Designing a minibinder for a bacterial dUTP diphosphatase

The binder covers a patch of helices and neighbouring loop on the dUTP diphosphatase of Metabacillus halosaccharovorans, where acidic side chains mingle with hydrophobic ones.

Target sequence: MNLEKLLKMQRAFDDRIIDKHELDGQELFLNKIIALKVELGELANEWQGFKYWKEDPQPKPDMLEEFVDCLHFILSIGLELEFNVTEHYIHNSFETVSIIDHFDMIYDQISTVKLRQTIDSYQTLLEFFLGLGERLGFTPEMIEAAYLMKNKVNHERQDQGY

Starting binder, 84 residues: GKMTVEELKKEVKKAKNRFFKYLDPLEAYVRLKARKEARYAKSGSDKLKKEIKEISKVIKKTLGNAIAALAYWLAVLGELIAAQ

Backbone model:
């Protein structure tokens, strides 16, 4: 997965939204944080594994789409923080935590990014999120393809006035 | 080989950044462990005890990596001081 390419695509879309809706100079960081928290909940709803009241809950078909919706806001937050793709050399082990714990760690890290607004806290969020994608069965190629498709649809929606 | 002062300055900055890159995810695991310990204190759950033990292994490994990064940072810093 080419994160630099995805960041460029996200910047182009974000710039379009700002221009079209006359948002120059508006503070949108917290809006994006809240949007990400909402989308992460929608991803969990597609995964379903936290629903202890259901007999044998199984992932729903839209799980990859919701993962990509999260990714859009994660990339947009990275642009707000002026994140530049750097060499990744931190390896996180997730075999010792449940997927529920993994979601909890991501929510915790979103709040940490909100509080600290540092490149290091953002990079940890990004690595935790991509690690979840791997555990949910998404390859980097699947994620990139789904992002490209969603980005195209998002641009087309703007062409049609929404 | 022997690095120049300017090369040493760049390497010191890289080493510092590497250390902090380990520190942030370490904090996330420490906070996760703390939340589970609070639940264990109330429930006595064998499942939580086992999970805490496994998270402690991740913390120990990450801390070891951070300590190694710190040692390298200090070594390069010492070389920079000696070169000036």

Every structure and outcome here comes from computer prediction, with nothing measured in a lab. Each variant is compared with the parent sequence, the best design so far. Mutations are always in the binder, and in its first helix unless noted.

1. Problem: What does N17→Y do? Solution: Predicted affinity stays about level. Binder N17 has no steady partner, whereas tyrosine rests against target Y89 and hydrogen-bonds to target Q123. Extra contacts need not bring a gain, and the parent sequence stays.

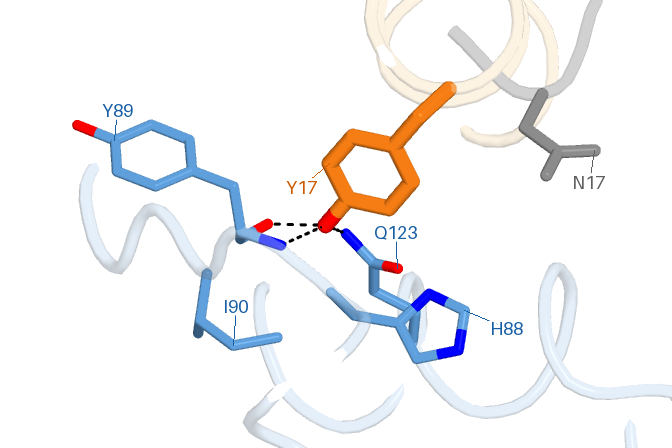
N17→Y near target Y89 and Q123, with the old side chain gray, the new one orange and target residues blue. Each close-up shows one of several predicted models, with close polar atoms joined by dashes; some don't hold up in repeat predictions, and the text doesn't count them.

2. Problem: How does R31→Q fare? Solution: It is predicted to impair binding and is dropped. The arginine forms a salt bridge with target D108 and a hydrogen bond with target T112, despite sitting near the target's positive R116. Glutamine yields no reliable bound model, perhaps because it is shorter and uncharged.

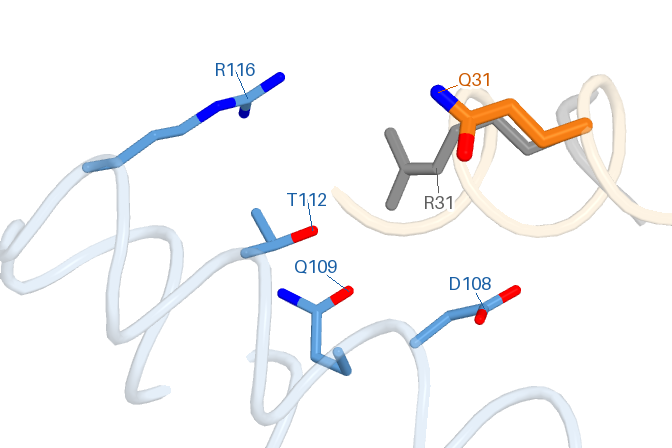
R31→Q with target D108, T112 and R116.

3. Problem: What follows from R35→H? Solution: Predicted affinity falls, so arginine stays. It pairs with target D104 and D108, a job that short, mostly neutral histidine is poorly equipped for. The variant cannot be placed with confidence.

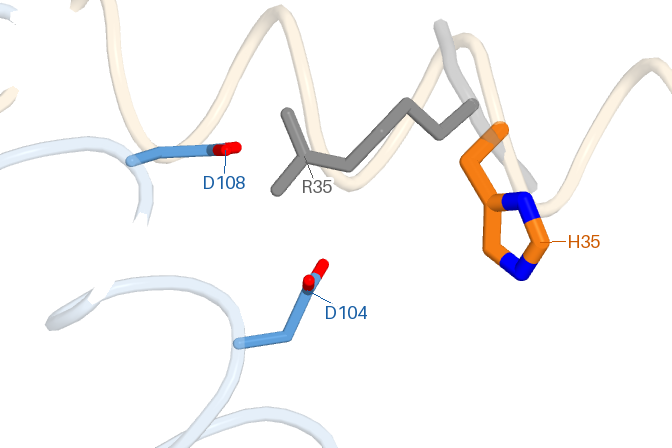
R35→H beside target D104 and D108.

4. Problem: And R35→V? Solution: It underperforms in silico by a wide margin and is discarded. Valine cannot form arginine's salt bridges to target D104 and D108, and the bound position is again uncertain. This parent sequence seems to lean on that charge pairing.

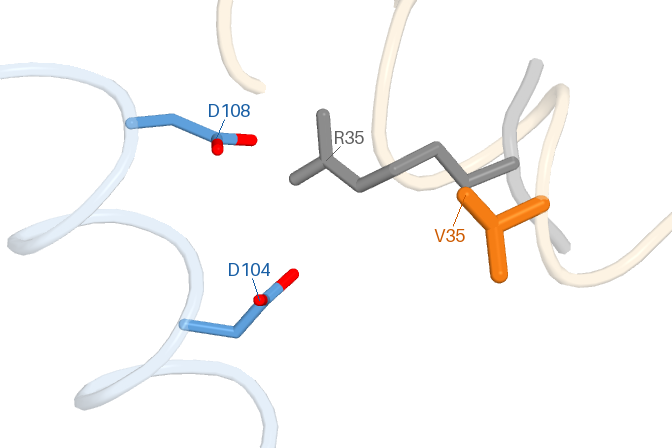
R35→V beside target D104 and D108.

5. Problem: What is the effect of Y29→W? Solution: Predicted binding is essentially unchanged, and tyrosine is kept. It hydrogen-bonds to the backbone of target S93 and lies against target M105. Tryptophan loses the bond but touches target F94, V97 and M105, apparently an even trade.

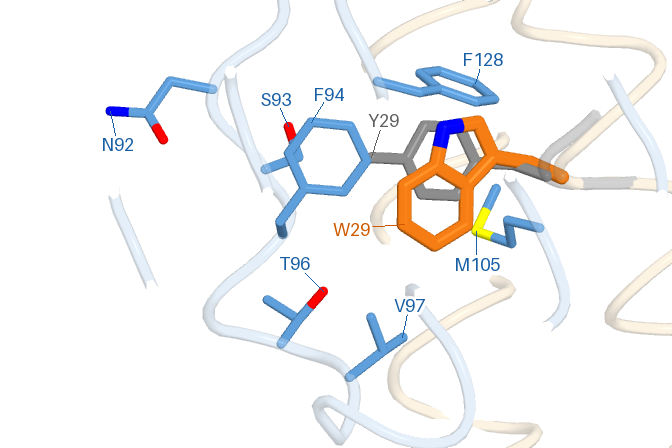
Y29→W among target S93, F94, V97 and M105.

6. Problem: How does Y29→H compare? Solution: This mutation is predicted to impair binding and is set aside. No dependable model shows what replaces tyrosine's contacts with target S93 and M105. Since tryptophan is tolerated, histidine's ring may be too small or polar for this hydrophobic spot.

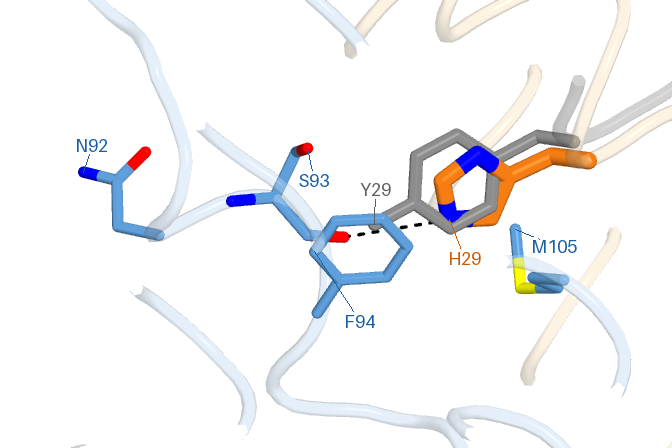
Y29→H near target S93, F94 and M105.

7. Problem: What happens when Y29→Q joins V58→E in the second helix? Solution: Predicted affinity falls sharply, and neither is kept. The tyrosine that meets target S93 and M105 and the valine that touches target T96 both give way to more polar residues. With the pose uncertain and the mutations paired, the blame cannot be divided.

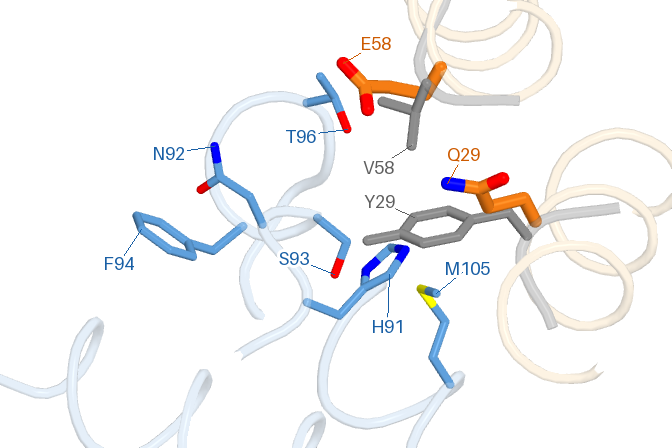
Y29→Q and V58→E with target S93, T96 and M105.

8. Problem: What comes of K21→H? Solution: It performs on a par with the parent sequence in silico and is not adopted. Lysine hydrogen-bonds to the backbone of target E87 and touches target I90 and Q123. Histidine keeps the I90 contact and bonds to target E127 instead, while binder Y29 swaps target S93 for F94.

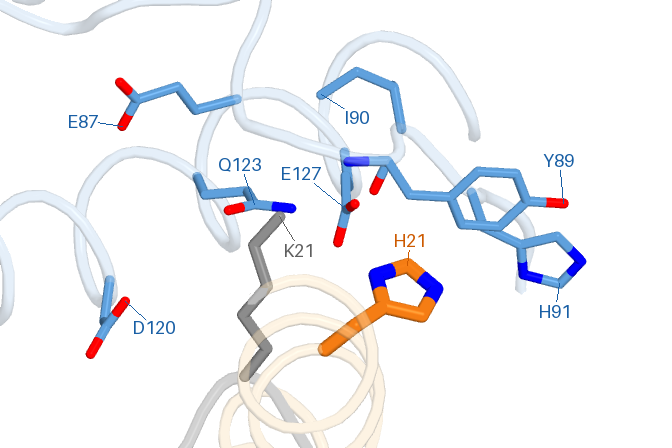
K21→H with target E87, I90, Q123 and E127.

9. Problem: How is Y22→L received? Solution: Predicted affinity holds steady, so the parent sequence stands. Leucine loses tyrosine's packing against target I90, while binder K21 gains a salt bridge to target E127. Either the packing matters little or the new pairing offsets it.

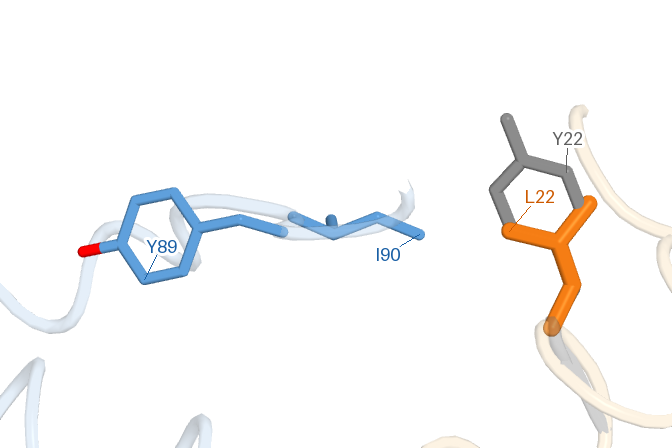
Y22→L near target Y89 and I90.

10. Problem: What does P25→K do? Solution: It is predicted to improve binding and enters the parent sequence. Proline touches only target F128. Lysine keeps that contact, runs along target T124 and E127, and forms a salt bridge with E127, as binder K21 now does too. Hydrogen bonds from binder D24 and Y29 are lost. Lysine's long carbon stem and charged tip plausibly suit this mixed surface, and removing proline may also steady the helix.

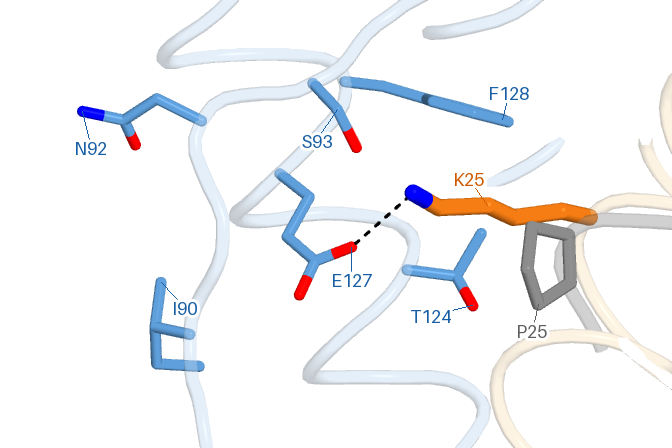
P25→K with target T124, E127 and F128.

11. Problem: What about the charge reversal K14→E? Solution: Predicted affinity rises, and the mutation is carried forward. Both side chains merely graze target E87, and binder K21 shifts some packing from target E127 to D120. The contacts do not explain the gain.

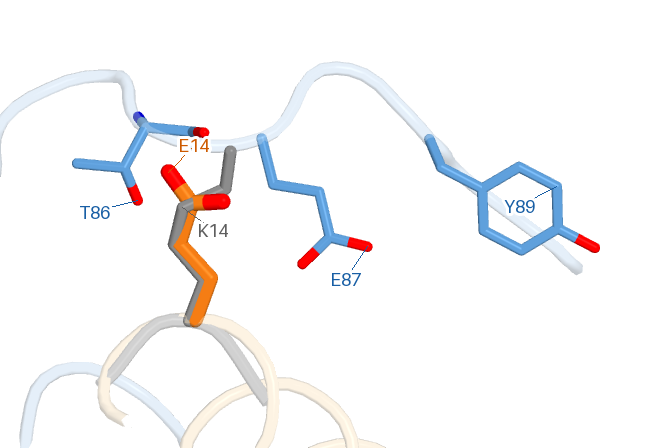
K14→E near target T86, E87 and Y89.

12. Problem: Where does K21→V lead? Solution: The variant outperforms in silico and becomes the parent sequence. Valine keeps lysine's packing on target D120 and Q123 but gives up the salt bridge to target E127, which binder R18 takes over. A compact side chain may leave its neighbours better placed, as binder K25 also regains its packing on E127.

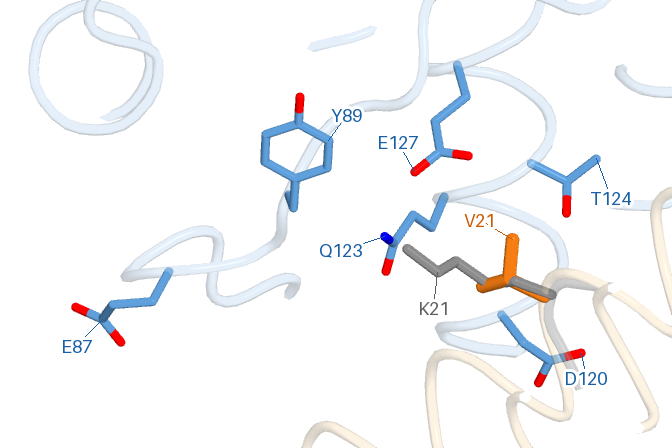
K21→V with target D120, Q123 and E127.

13. Problem: How does A28→L fare? Solution: Binding is predicted to stay much the same, and alanine remains. It touches target F128, while leucine also reaches target M105, D108 and Q109. There is room for bulk, but losses elsewhere, including binder R31's hydrogen bond to target T112, may cancel the benefit.

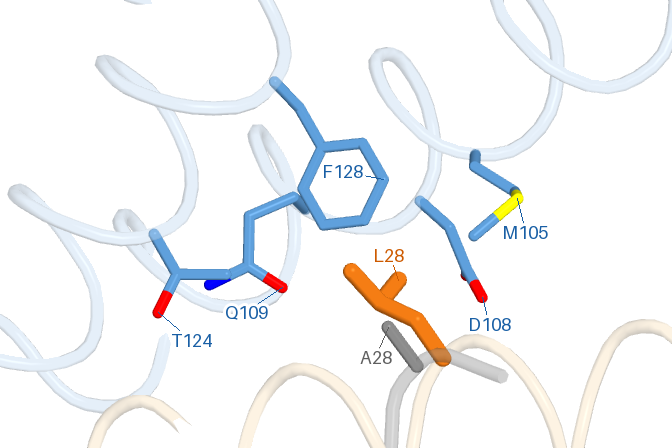
A28→L among target M105, D108, Q109 and F128.

14. Problem: What results from D24→L? Solution: Predicted affinity barely moves, and leucine is not kept. Aspartate forms a salt bridge with target R116 but sits near the like-charged target D120. Leucine packs against both, as well as target S121 and T124. Removing an attraction and a repulsion together may be a wash.

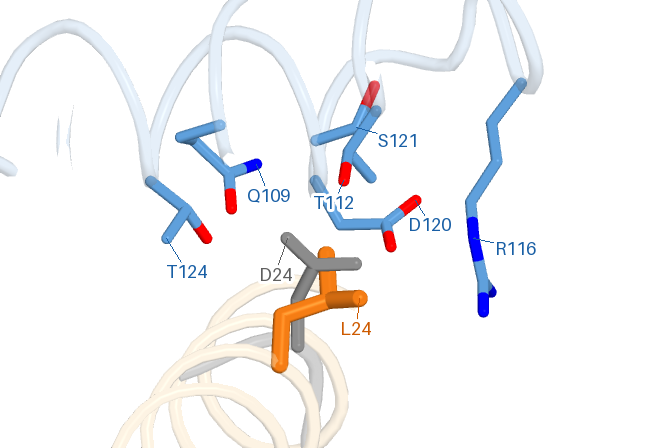
D24→L with target R116, D120, S121 and T124.

15. Problem: What does R35→N do in the current parent sequence? Solution: It roughly ties in silico, and arginine is retained. The salt bridges to target D104 and D108 vanish, leaving asparagine without a lasting partner, while binder Y29 picks up target V97. The interface may now be secure enough elsewhere to absorb the loss.

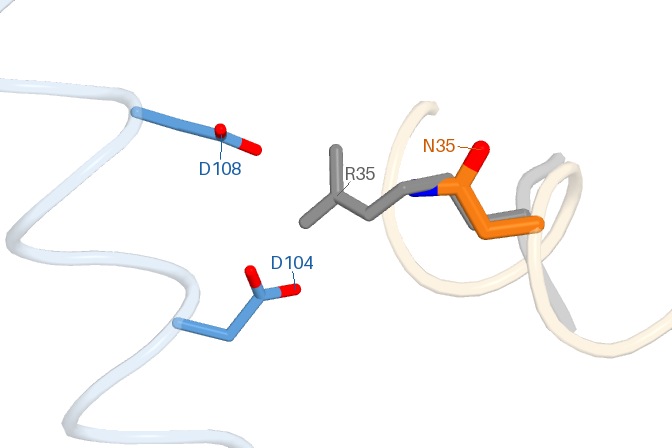
R35→N beside target D104 and D108.

16. Problem: And R35→H, revisited here? Solution: This time predicted binding is about unchanged, and the parent sequence stays. Histidine also loses the pairing with target D104 and D108 and finds no stable substitute. The same mutation hurts the starting design, so its cost appears to depend on the rest of the binder.

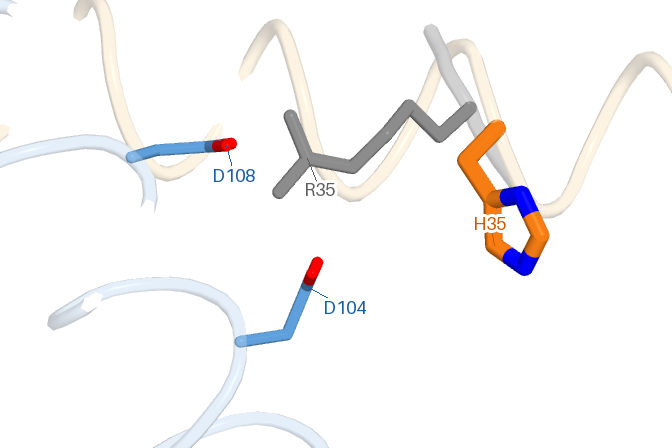
R35→H in the later parent sequence, beside target D104 and D108.

17. Problem: What do E14→K and D24→N do together? Solution: The pair is predicted to improve binding, and both are kept. Position 14 returns to lysine, trading glutamate's contacts with target H88 for packing on target T86. N24 gives up the salt bridge to target R116 but hydrogen-bonds to target R116, D120 and T124, and binder N17 also engages D120. A neutral amide can donate and accept hydrogen bonds without repelling D120, which may help, though neither mutation is tested alone in this parent sequence.

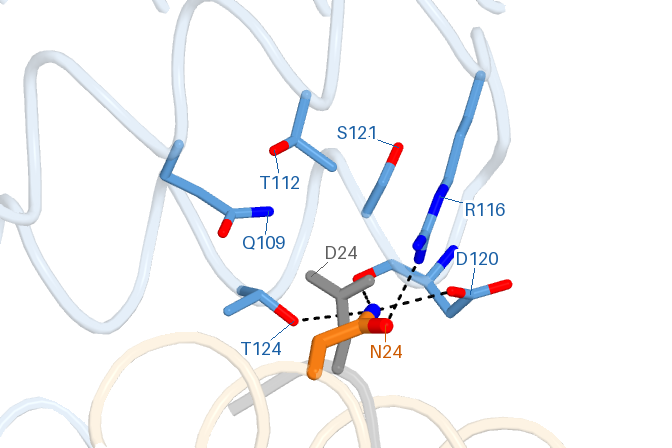
D24→N with target R116, D120 and T124.

18. Problem: What is the effect of N17→V? Solution: Predicted affinity is little altered, so asparagine stays. Its hydrogen bonds to target Q123 and the backbone of target D120 give way to valine's packing on target I119 and D120. Polar and hydrophobic contacts seem to serve about equally here.

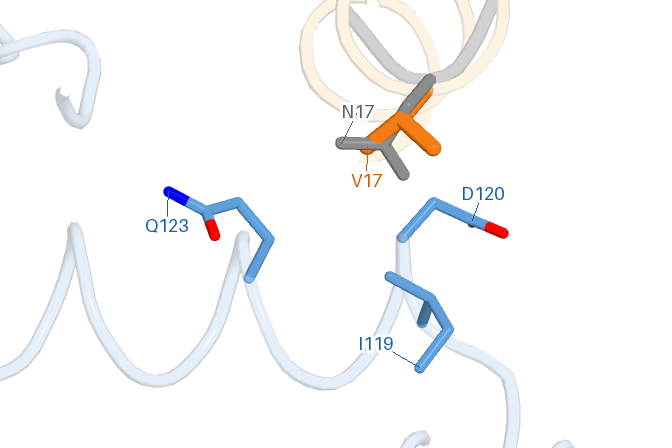
N17→V with target I119, D120 and Q123.

The best design overall is variant 17, which carries K21→V, D24→N and P25→K. It far outperforms the start in silico, with a confidently modelled interface.

Final sequence: GKMTVEELKKEVKKAKNRFFVYLNKLEAYVRLKARKEARYAKSGSDKLKKEIKEISKVIKKTLGNAIAALAYWLAVLGELIAAQ

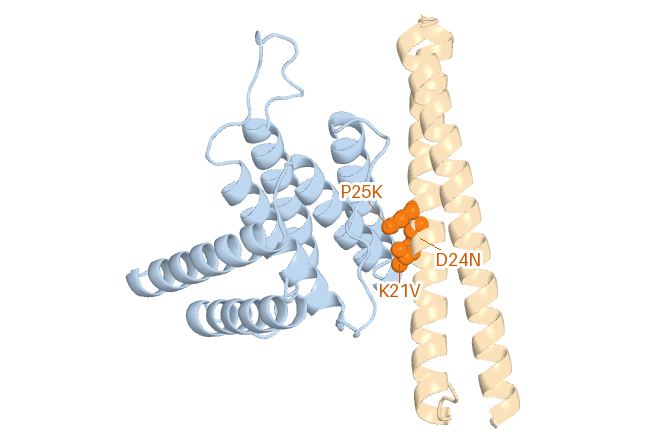
The final complex, target pale blue and binder pale orange, with side chains that differ from the start as orange spheres.

What does this target want? The predictions favor a binder whose first helix presents positive side chains to the target's acids: R18 and K25 to target E127, R31 to target D108, R35 to target D104 and D108, and K36 to target D101. Binder E27 answers target R116. They also favor compact valine at binder position 21 and, on less direct evidence, neutral asparagine at 24, between target R116 and D120.

The hydrophobic patch around target F94, V97, M105 and F128 is covered by binder A28, L32 and a large aromatic at 29. Extra bulk at 17 or 28 brings no predicted gain. The predictions argue against proline at 25, smaller polar residues at 29 and glutamine at 31. Arginine is the safer choice at 35, although losing it carries a predicted cost only in the starting design.